A binder for this site has to cover a mostly helical surface where acidic and basic side chains lie among aromatic and aliphatic ones, with stretches of loop alongside. It must bury the oily groups while finding partners for the charges. The target is a peptide ABC transporter substrate-binding protein from Chloroflexota, and the binder is a nanobody.

Target sequence: MNLPESDWKHLSRLRPLALDRLCRRILQEAEAIIASAADRGSHRAYLDLYQHLREQDRVVADCFDNWRRSQGFFLLSLWHRYGLITDEELAGFTPEIQERVAASLPGQG

Starting nanobody: QVQLQESGGGLVQPGGSLRLSCIASGRTFGIIIMGWFRQVPGKERTFVSGINWHSGSTYYVNSVKGRFTISRDRAKNTVYLQMNSLKPEDTAVYYCAAEANLSDFDYWGQGTQVTVSS

Co-folded model of the target and the binder:
């Protein structure tokens, strides 16, 4: 699904911000897992940290690796679902794209 | 991996208010969206409201806009549904739900009954 050129440029401008937001969230969650080791034991905390980073690396890849305009709407939909862009930033896209993102939310059928 | 527990249901007169709460426990770091669905006997569950866990963006079915407000407290792993101006057609079992994967809502609570009647 190709984004209009203006929307693709807006998405591209947001990319470093969205990536930084996701990585900061992952690091904060990892920090909480590490801190839990005193309560849960070192081996359990290590296994949970490993699994967390594996799962989150897949999210990073899904959101940022297949960087093509033909994937732009799909990428934007993922960013919106993962909370990587603000409502104000979403409002910077064309109205058609904003409506299509709203229609793609889970539970909206 | 995620357990959801609702509370706050009950019997209320038309025009009244209720506040539903849902606490999430277990492996909650993966939660993306939390929300509320409702079900009338003999019908499928239908979406009521949702909130993006990280951004705070809110979503409502048209029939509840302006009457219901969803909110979350991330420190308590809790989502709330403030239901004002309740109508008899709001009568249903309300289910808390969470999406923790890229698929649709994967985790569900047991439900809490809301009854709006004279």
């Amino acid at each position: 699904m190709n984004l209009p050129e203006s929307d693709w440029k807006h998405l591209s401008r947001l990319r470093p911000l969205a990536l930084d937001r996701l990585c900061r969230r992952i690091l904060q969650e990892a920090e909480a897992i590490i801190a839990s080791a005193a309560d849960r034991g070192s081996h359990r905390a290590y296994l949970d940290l490993y699994q967390h980073l594996r799962e989150q690396d897949r999210v990073v890849a899904d959101c940022f690796d297949n960087w093509r305009r033909s994937q732009g709407f799909f990428l934007l939909s993922l960013w919106h679902r993962y909370g990587l862009i603000t409502d104000e930033e979403l409002a910077g896209f064309t109205p058609e794209i904003q409506e299509r993102v709203a229609a793609s939310l889970p539970g909206q059928g | 991996q995620v357990q959801l527990q609702e509370s706050g249901g009950g019997l209320v007169q038309p025009g009244g208010s209720l506040r539903l709460s849902c606490i999430a426990s277990g492996r909650t770091f993966g939660i993306i969206i939390m929300g509320w669905f409702r079900q009338v006997p003999g019908k499928e569950r239908t979406f009521v409201s949702g909130i993006n866990w990280h951004s705070g963006s809110t979503y409502y079915v048209n029939s509840v806009k302006g009457r219901f407000t969803i909110s979350r407290d991330r420190a308590k792993n809790t989502v709330y549904l403030q239901m004002n101006s309740l109508k008899p057609e709001d009568t249903a079992v309300y289910y808390c739900a969470a999406e923790a994967n890229l698929s649709d809502f994967d985790y569900w609570g047991q439900g809490t009954q809301v009854t709006v009647s004279s």

All structures and effects on binding are computed, not measured. Numbering runs sequentially along each chain instead of following an antibody scheme. Each variant is made from the best design so far, called the template, and compared with it.

What does S55P do in CDR2? The variant ranks far worse than the starting design, which remains the template. S55 only grazes target G83 and I85, yet with proline the complex cannot be modelled reliably. Proline restricts the backbone and lacks an amide hydrogen, so it may distort the loop.

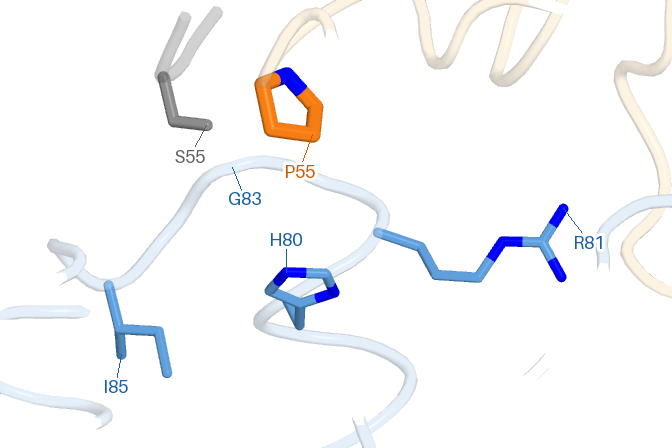
S55P near target G83 and I85, with the old side chain gray, the new one orange and target residues blue. In every panel, a dashed line is a polar contact in that particular model; the text follows the consensus of the predictions, so the two can differ.

How does L102P fare in CDR3? It is predicted to boost binding and is carried forward. Leucine rests against target Y82, whereas proline meets L78, R81 and Y82 and makes a backbone hydrogen bond to R81. The compact ring probably seats the loop more closely against this helix.

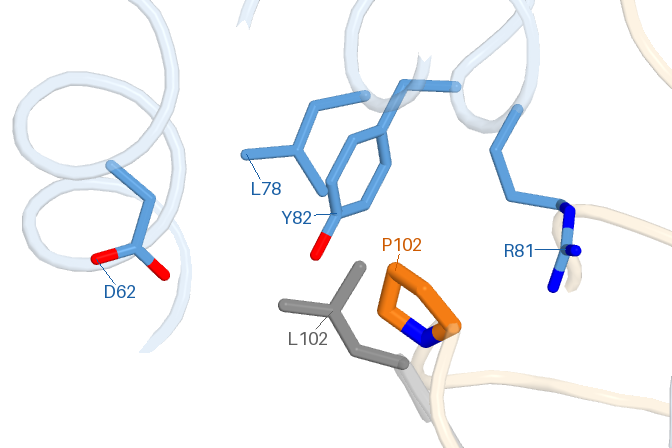
L102P beside target L78, R81 and Y82.

What follows from A100R, also in CDR3? The variant scores above the template and replaces it. Alanine has no lasting contact, while arginine brushes target E55 and Y82. Attraction to the acidic E55 may help, though such light contacts explain little.

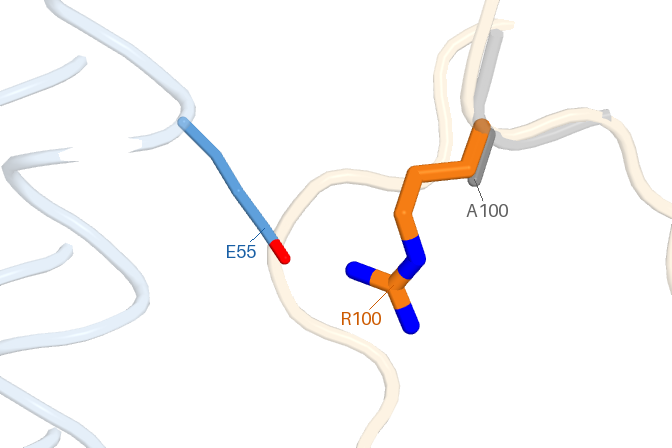
A100R with target E55.

What happens with E99D in CDR3? This swap ranks lower and is dropped. Both acids form a salt bridge with target R81, but binder I32 loses its contact with that arginine, even as binder R100 pairs with target E55. The shorter acid may hold R81 in a less useful position.

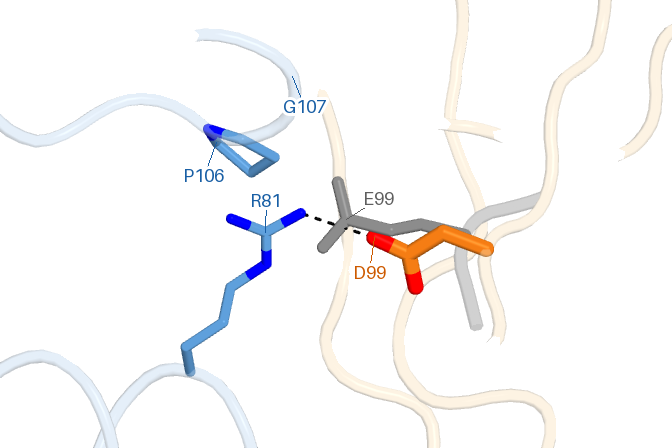
E99D near target R81, P106 and G107.

How do R27N and I32E in CDR1 combine with H54Q in CDR2? They score far below the template, and no dependable binding arrangement emerges. In the template, R27 pairs with target D48, I32 lies against target R81 and Y82, and H54 hydrogen-bonds to target R25. Disturbing any of these could matter.

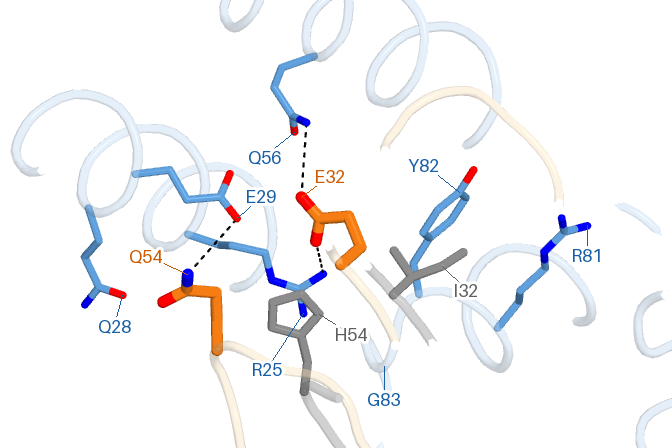
I32E and H54Q among target R25, E29, R81 and Y82.

What about I32D alone? It is computed to be unfavorable. Aspartate keeps the contact with target Y82 but loses R81, and binder N52 loses its hydrogen bond to the target's H80 backbone. Despite the positive charge nearby, this position seems to suit a nonpolar side chain.

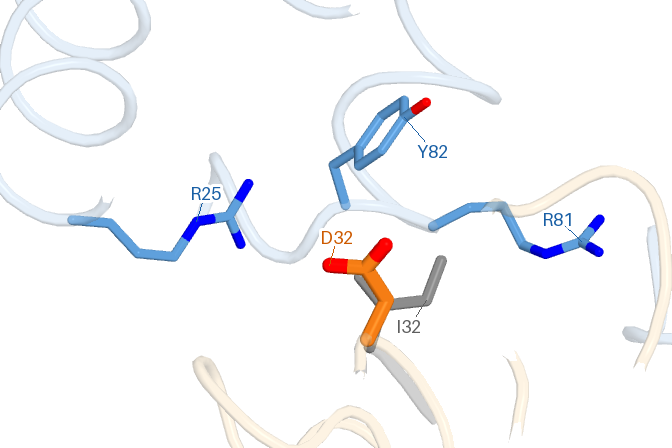
I32D with target R25, R81 and Y82.

Where do G30S, Y59K and P102V, one in each CDR, leave the design? It ranks far lower. Y59 hydrogen-bonds to target H80 and covers H80, L105 and P106; lysine keeps only L105 and bonds to the target's A102 backbone. Valine gives up proline's contact with target R81, while position 30 touches the target only lightly either way. The lost packing is a plausible cause, but no swap is isolated.

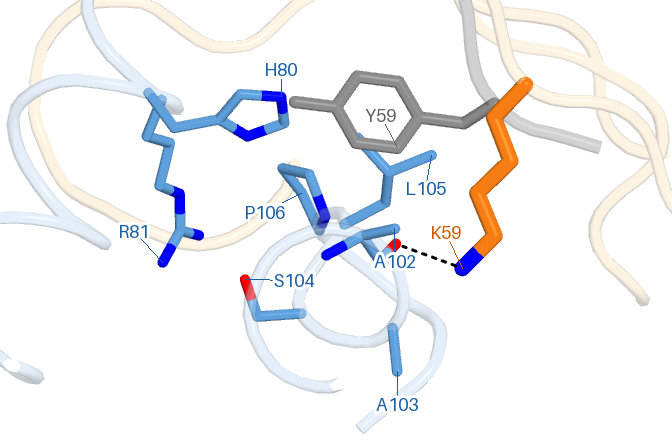
Y59K near target H80, A102, L105 and P106.

What if P102V comes with F29M in CDR1 and S57A in CDR2? The set is predicted to diminish binding greatly. Valine here touches the same residues as proline, and methionine keeps target I33 while trading H52 for E29. Alanine cannot make serine's hydrogen bond to target D87, and the links from binder R27 and Y59 to target D48 and H80 also go.

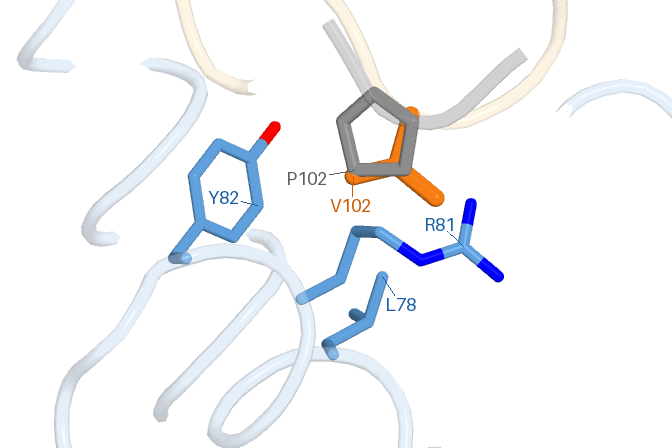
P102V beside target L78, R81 and Y82.

How do I33L, N52H and F105Y, spread across the CDRs, perform? They rank far worse. Leucine loses isoleucine's hold on target R81 and P106, which suggests that side-chain shape matters. Histidine preserves the hydrogen bonds to the target's H80 and R81 backbone, and tyrosine keeps target P106 but not G107. The cost cannot be assigned to one swap.

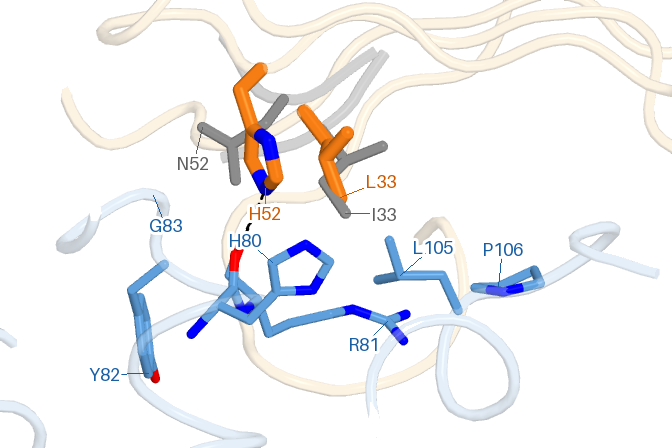
N52H and I33L around target H80, R81, G83 and P106.

What is the effect of S57D in CDR2? It is computed to be strongly unfavorable. A hydroxyl that hydrogen-bonds to target D87 gives way to a negative charge beside that acid. Repulsion probably shifts the loop, since binder N52, S55 and Y59 also lose interactions with target H80 or G83.

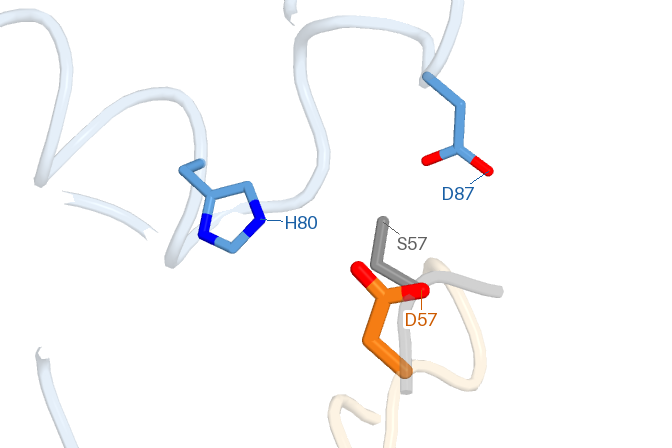
S57D with target H80 and D87.

How does R100Y compare in CDR3? It scores below the template. Arginine's light contacts with target E55 and Y82 disappear, and tyrosine finds no steady partner. Binder R27 and Y59 also lose polar links. As with alanine here, the missing positive charge may matter.

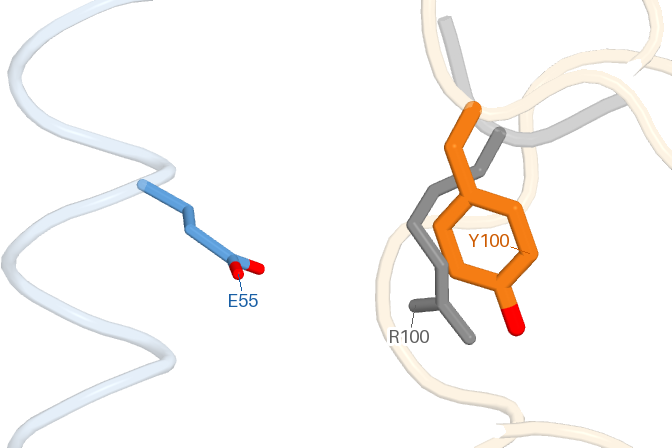
R100Y with target E55.

What comes of F29Y and G30N in CDR1 with S55D in CDR2? The variant ranks far lower and cannot be placed on the target with confidence. In the template, F29 rests on target I33 and H52, G30 skims target E29, and S55 meets target G83. Added polarity or bulk may be the trouble, but there are no new contacts to check.

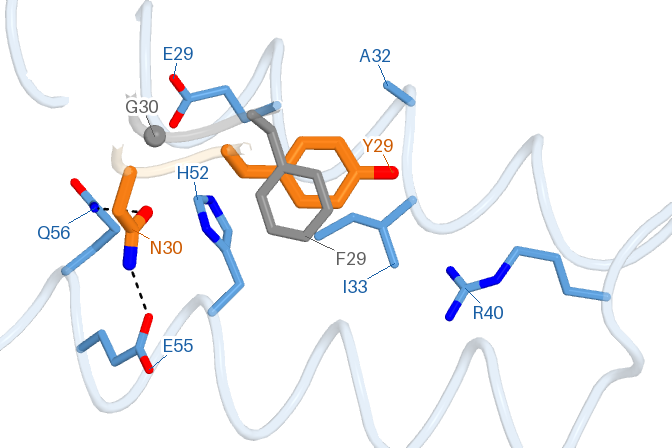
F29Y and G30N near target E29, I33 and H52.

What does I32P do in CDR1? It is predicted to diminish binding sharply. Like aspartate, proline retains target Y82 and loses R81; binder R27 also parts from target D48. The larger penalty may reflect backbone strain on top of the lost packing.

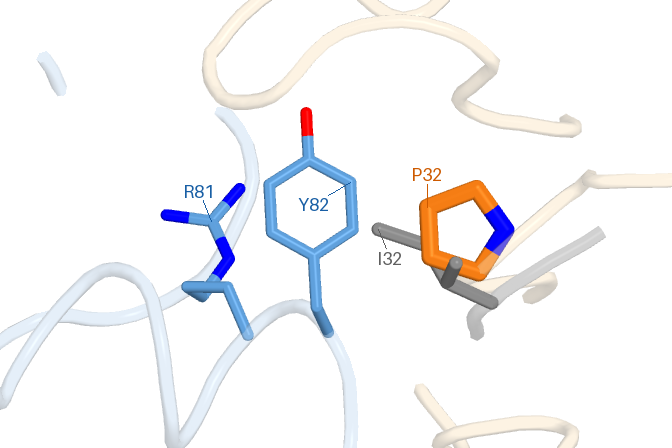
I32P beside target R81 and Y82.

How do G30D, S57W and E99D fare together? They score far below the template. Tryptophan spreads over target H80, D87, L90 and A102 but lacks serine's hydrogen bond. Binder D30 sits near the like-charged target E55, and D99 no longer pairs with target R81. Any benefit from the broader contact appears to be outweighed.

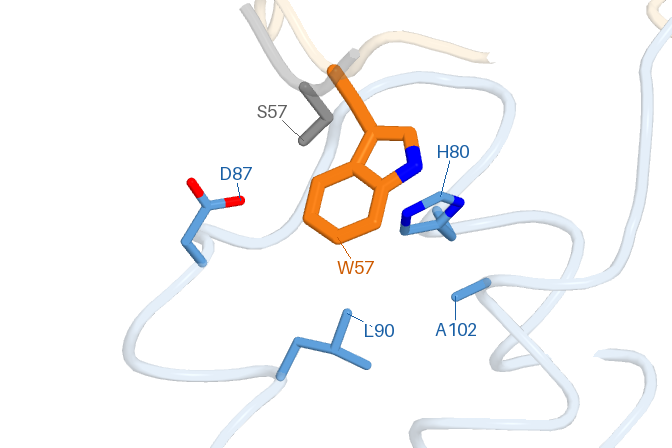
S57W among target H80, D87, L90 and A102.

What about R27G in CDR1 with N52T and S57I in CDR2? This variant ranks far worse and yields no trustworthy complex. The replaced side chains all make polar links: R27 to target D48 and Q51, N52 to the target's H80 and R81 backbone, and S57 to target D87. Losing them together may leave the loops unanchored.

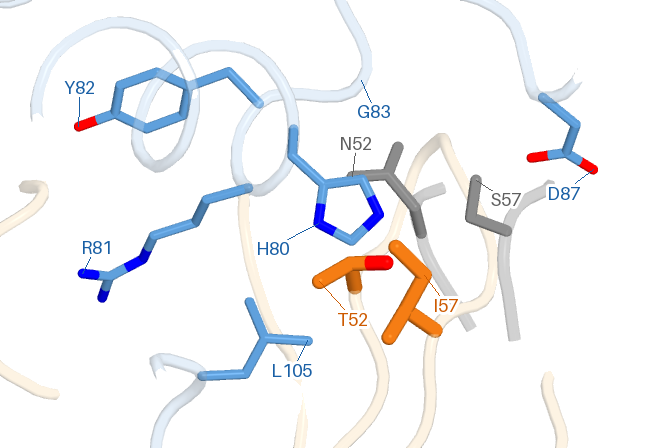
N52T and S57I near target H80, R81 and D87.

What happens when H54Y in CDR2 joins D104G and F105P in CDR3? The variant ranks higher and becomes the template. Histidine hydrogen-bonds to target R25; tyrosine lies against both R25 and E29 and bonds to E29. G104 and P105 only skim target G107, where D104 had no steady contact and F105 covered target P106 and G107. Binder N101 gains a hydrogen bond to target Y82, while R27 leaves target D48. The tyrosine, a reshaped CDR3 or both could account for the gain.

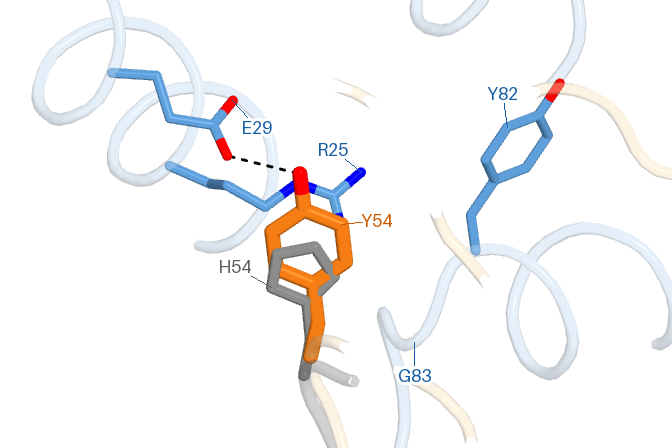
H54Y with target R25 and E29.

How do R27K and F29M in CDR1 work with R100L in CDR3? They are computed to be unfavorable. Both arginines form salt bridges with target E55 in this template, and neither replacement holds a contact, although lysine keeps the charge. Methionine still meets target E29 and I33, so the lost bridges seem the likelier cause.

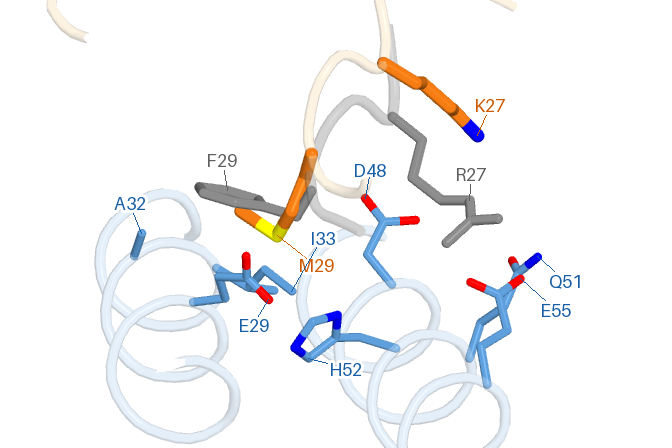
F29M and R27K near target E29, I33, Q51 and E55.

What does P102K bring to CDR3? It ranks worse. Lysine gains a salt bridge with target D62 and keeps L78, but gives up R81 and Y82, and binder N101 loses its bond to Y82. A close fit on this helix appears to be worth more than the added charge pair.

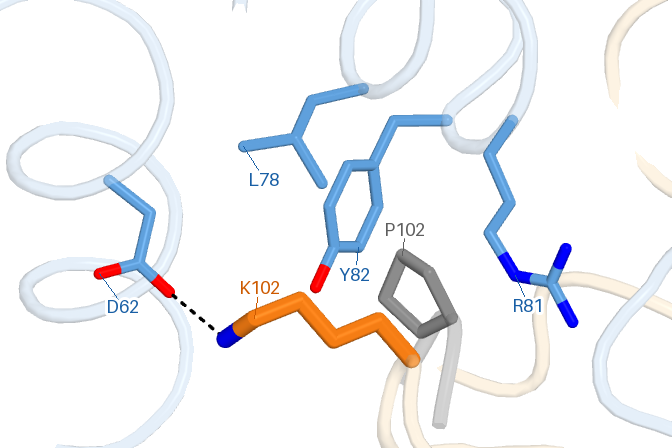
P102K with target D62, L78, R81 and Y82.

How does S55L fare in CDR2? It scores below the template and is not kept. Leucine touches target G83 just as serine does, and binder P102 even gains a backbone hydrogen bond to target R81. The contacts do not explain this result.

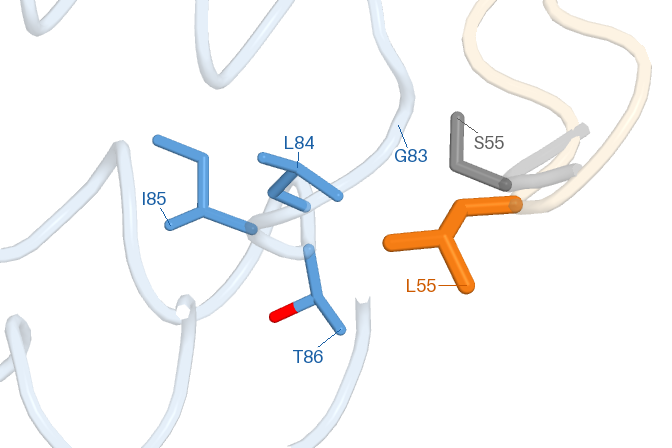
S55L beside target G83 and I85.

The best design overall carries H54Y, A100R, L102P, D104G and F105P. It ranks far better than the start, and its interface is predicted with confidence.

Final nanobody: QVQLQESGGGLVQPGGSLRLSCIASGRTFGIIIMGWFRQVPGKERTFVSGINWYSGSTYYVNSVKGRFTISRDRAKNTVYLQMNSLKPEDTAVYYCAAERNPSGPDYWGQGTQVTVSS

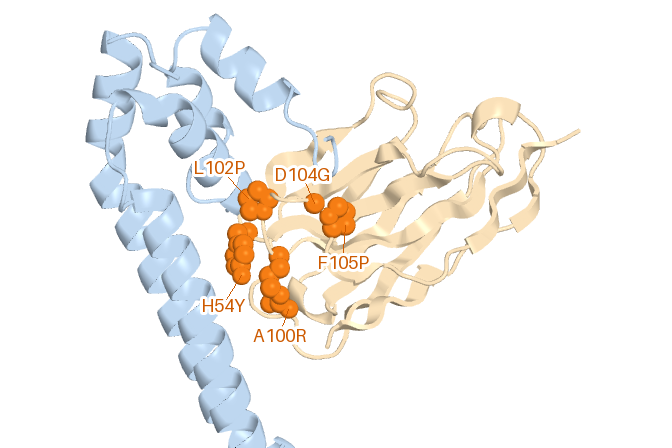
The final complex, with the target pale blue, the binder pale orange and side chains that differ from the start as orange spheres.

The predictions favor a binder that surrounds target R81 and Y82 with nonpolar side chains, namely isoleucines at 32 and 33 and proline at 102, while glutamate at 99 pairs with the arginine's charge. In CDR2 they favor hydrogen-bonding groups: N52 for the target backbone, a small neutral S57 for target D87, and tyrosines at 54 and 59 for target E29 and H80. Binder F29 covers target A32 and I33, and arginines at 27 and 100 meet target E55. Single swaps support the choices at 32, 55, 57, 99, 100 and 102; the rest depend on contacts and combined swaps.

The predictions argue against acids at binder positions 32 and 57, proline at 32 or 55, leucine at 55, a shorter acid at 99, and trading the packing at 102 for a salt bridge.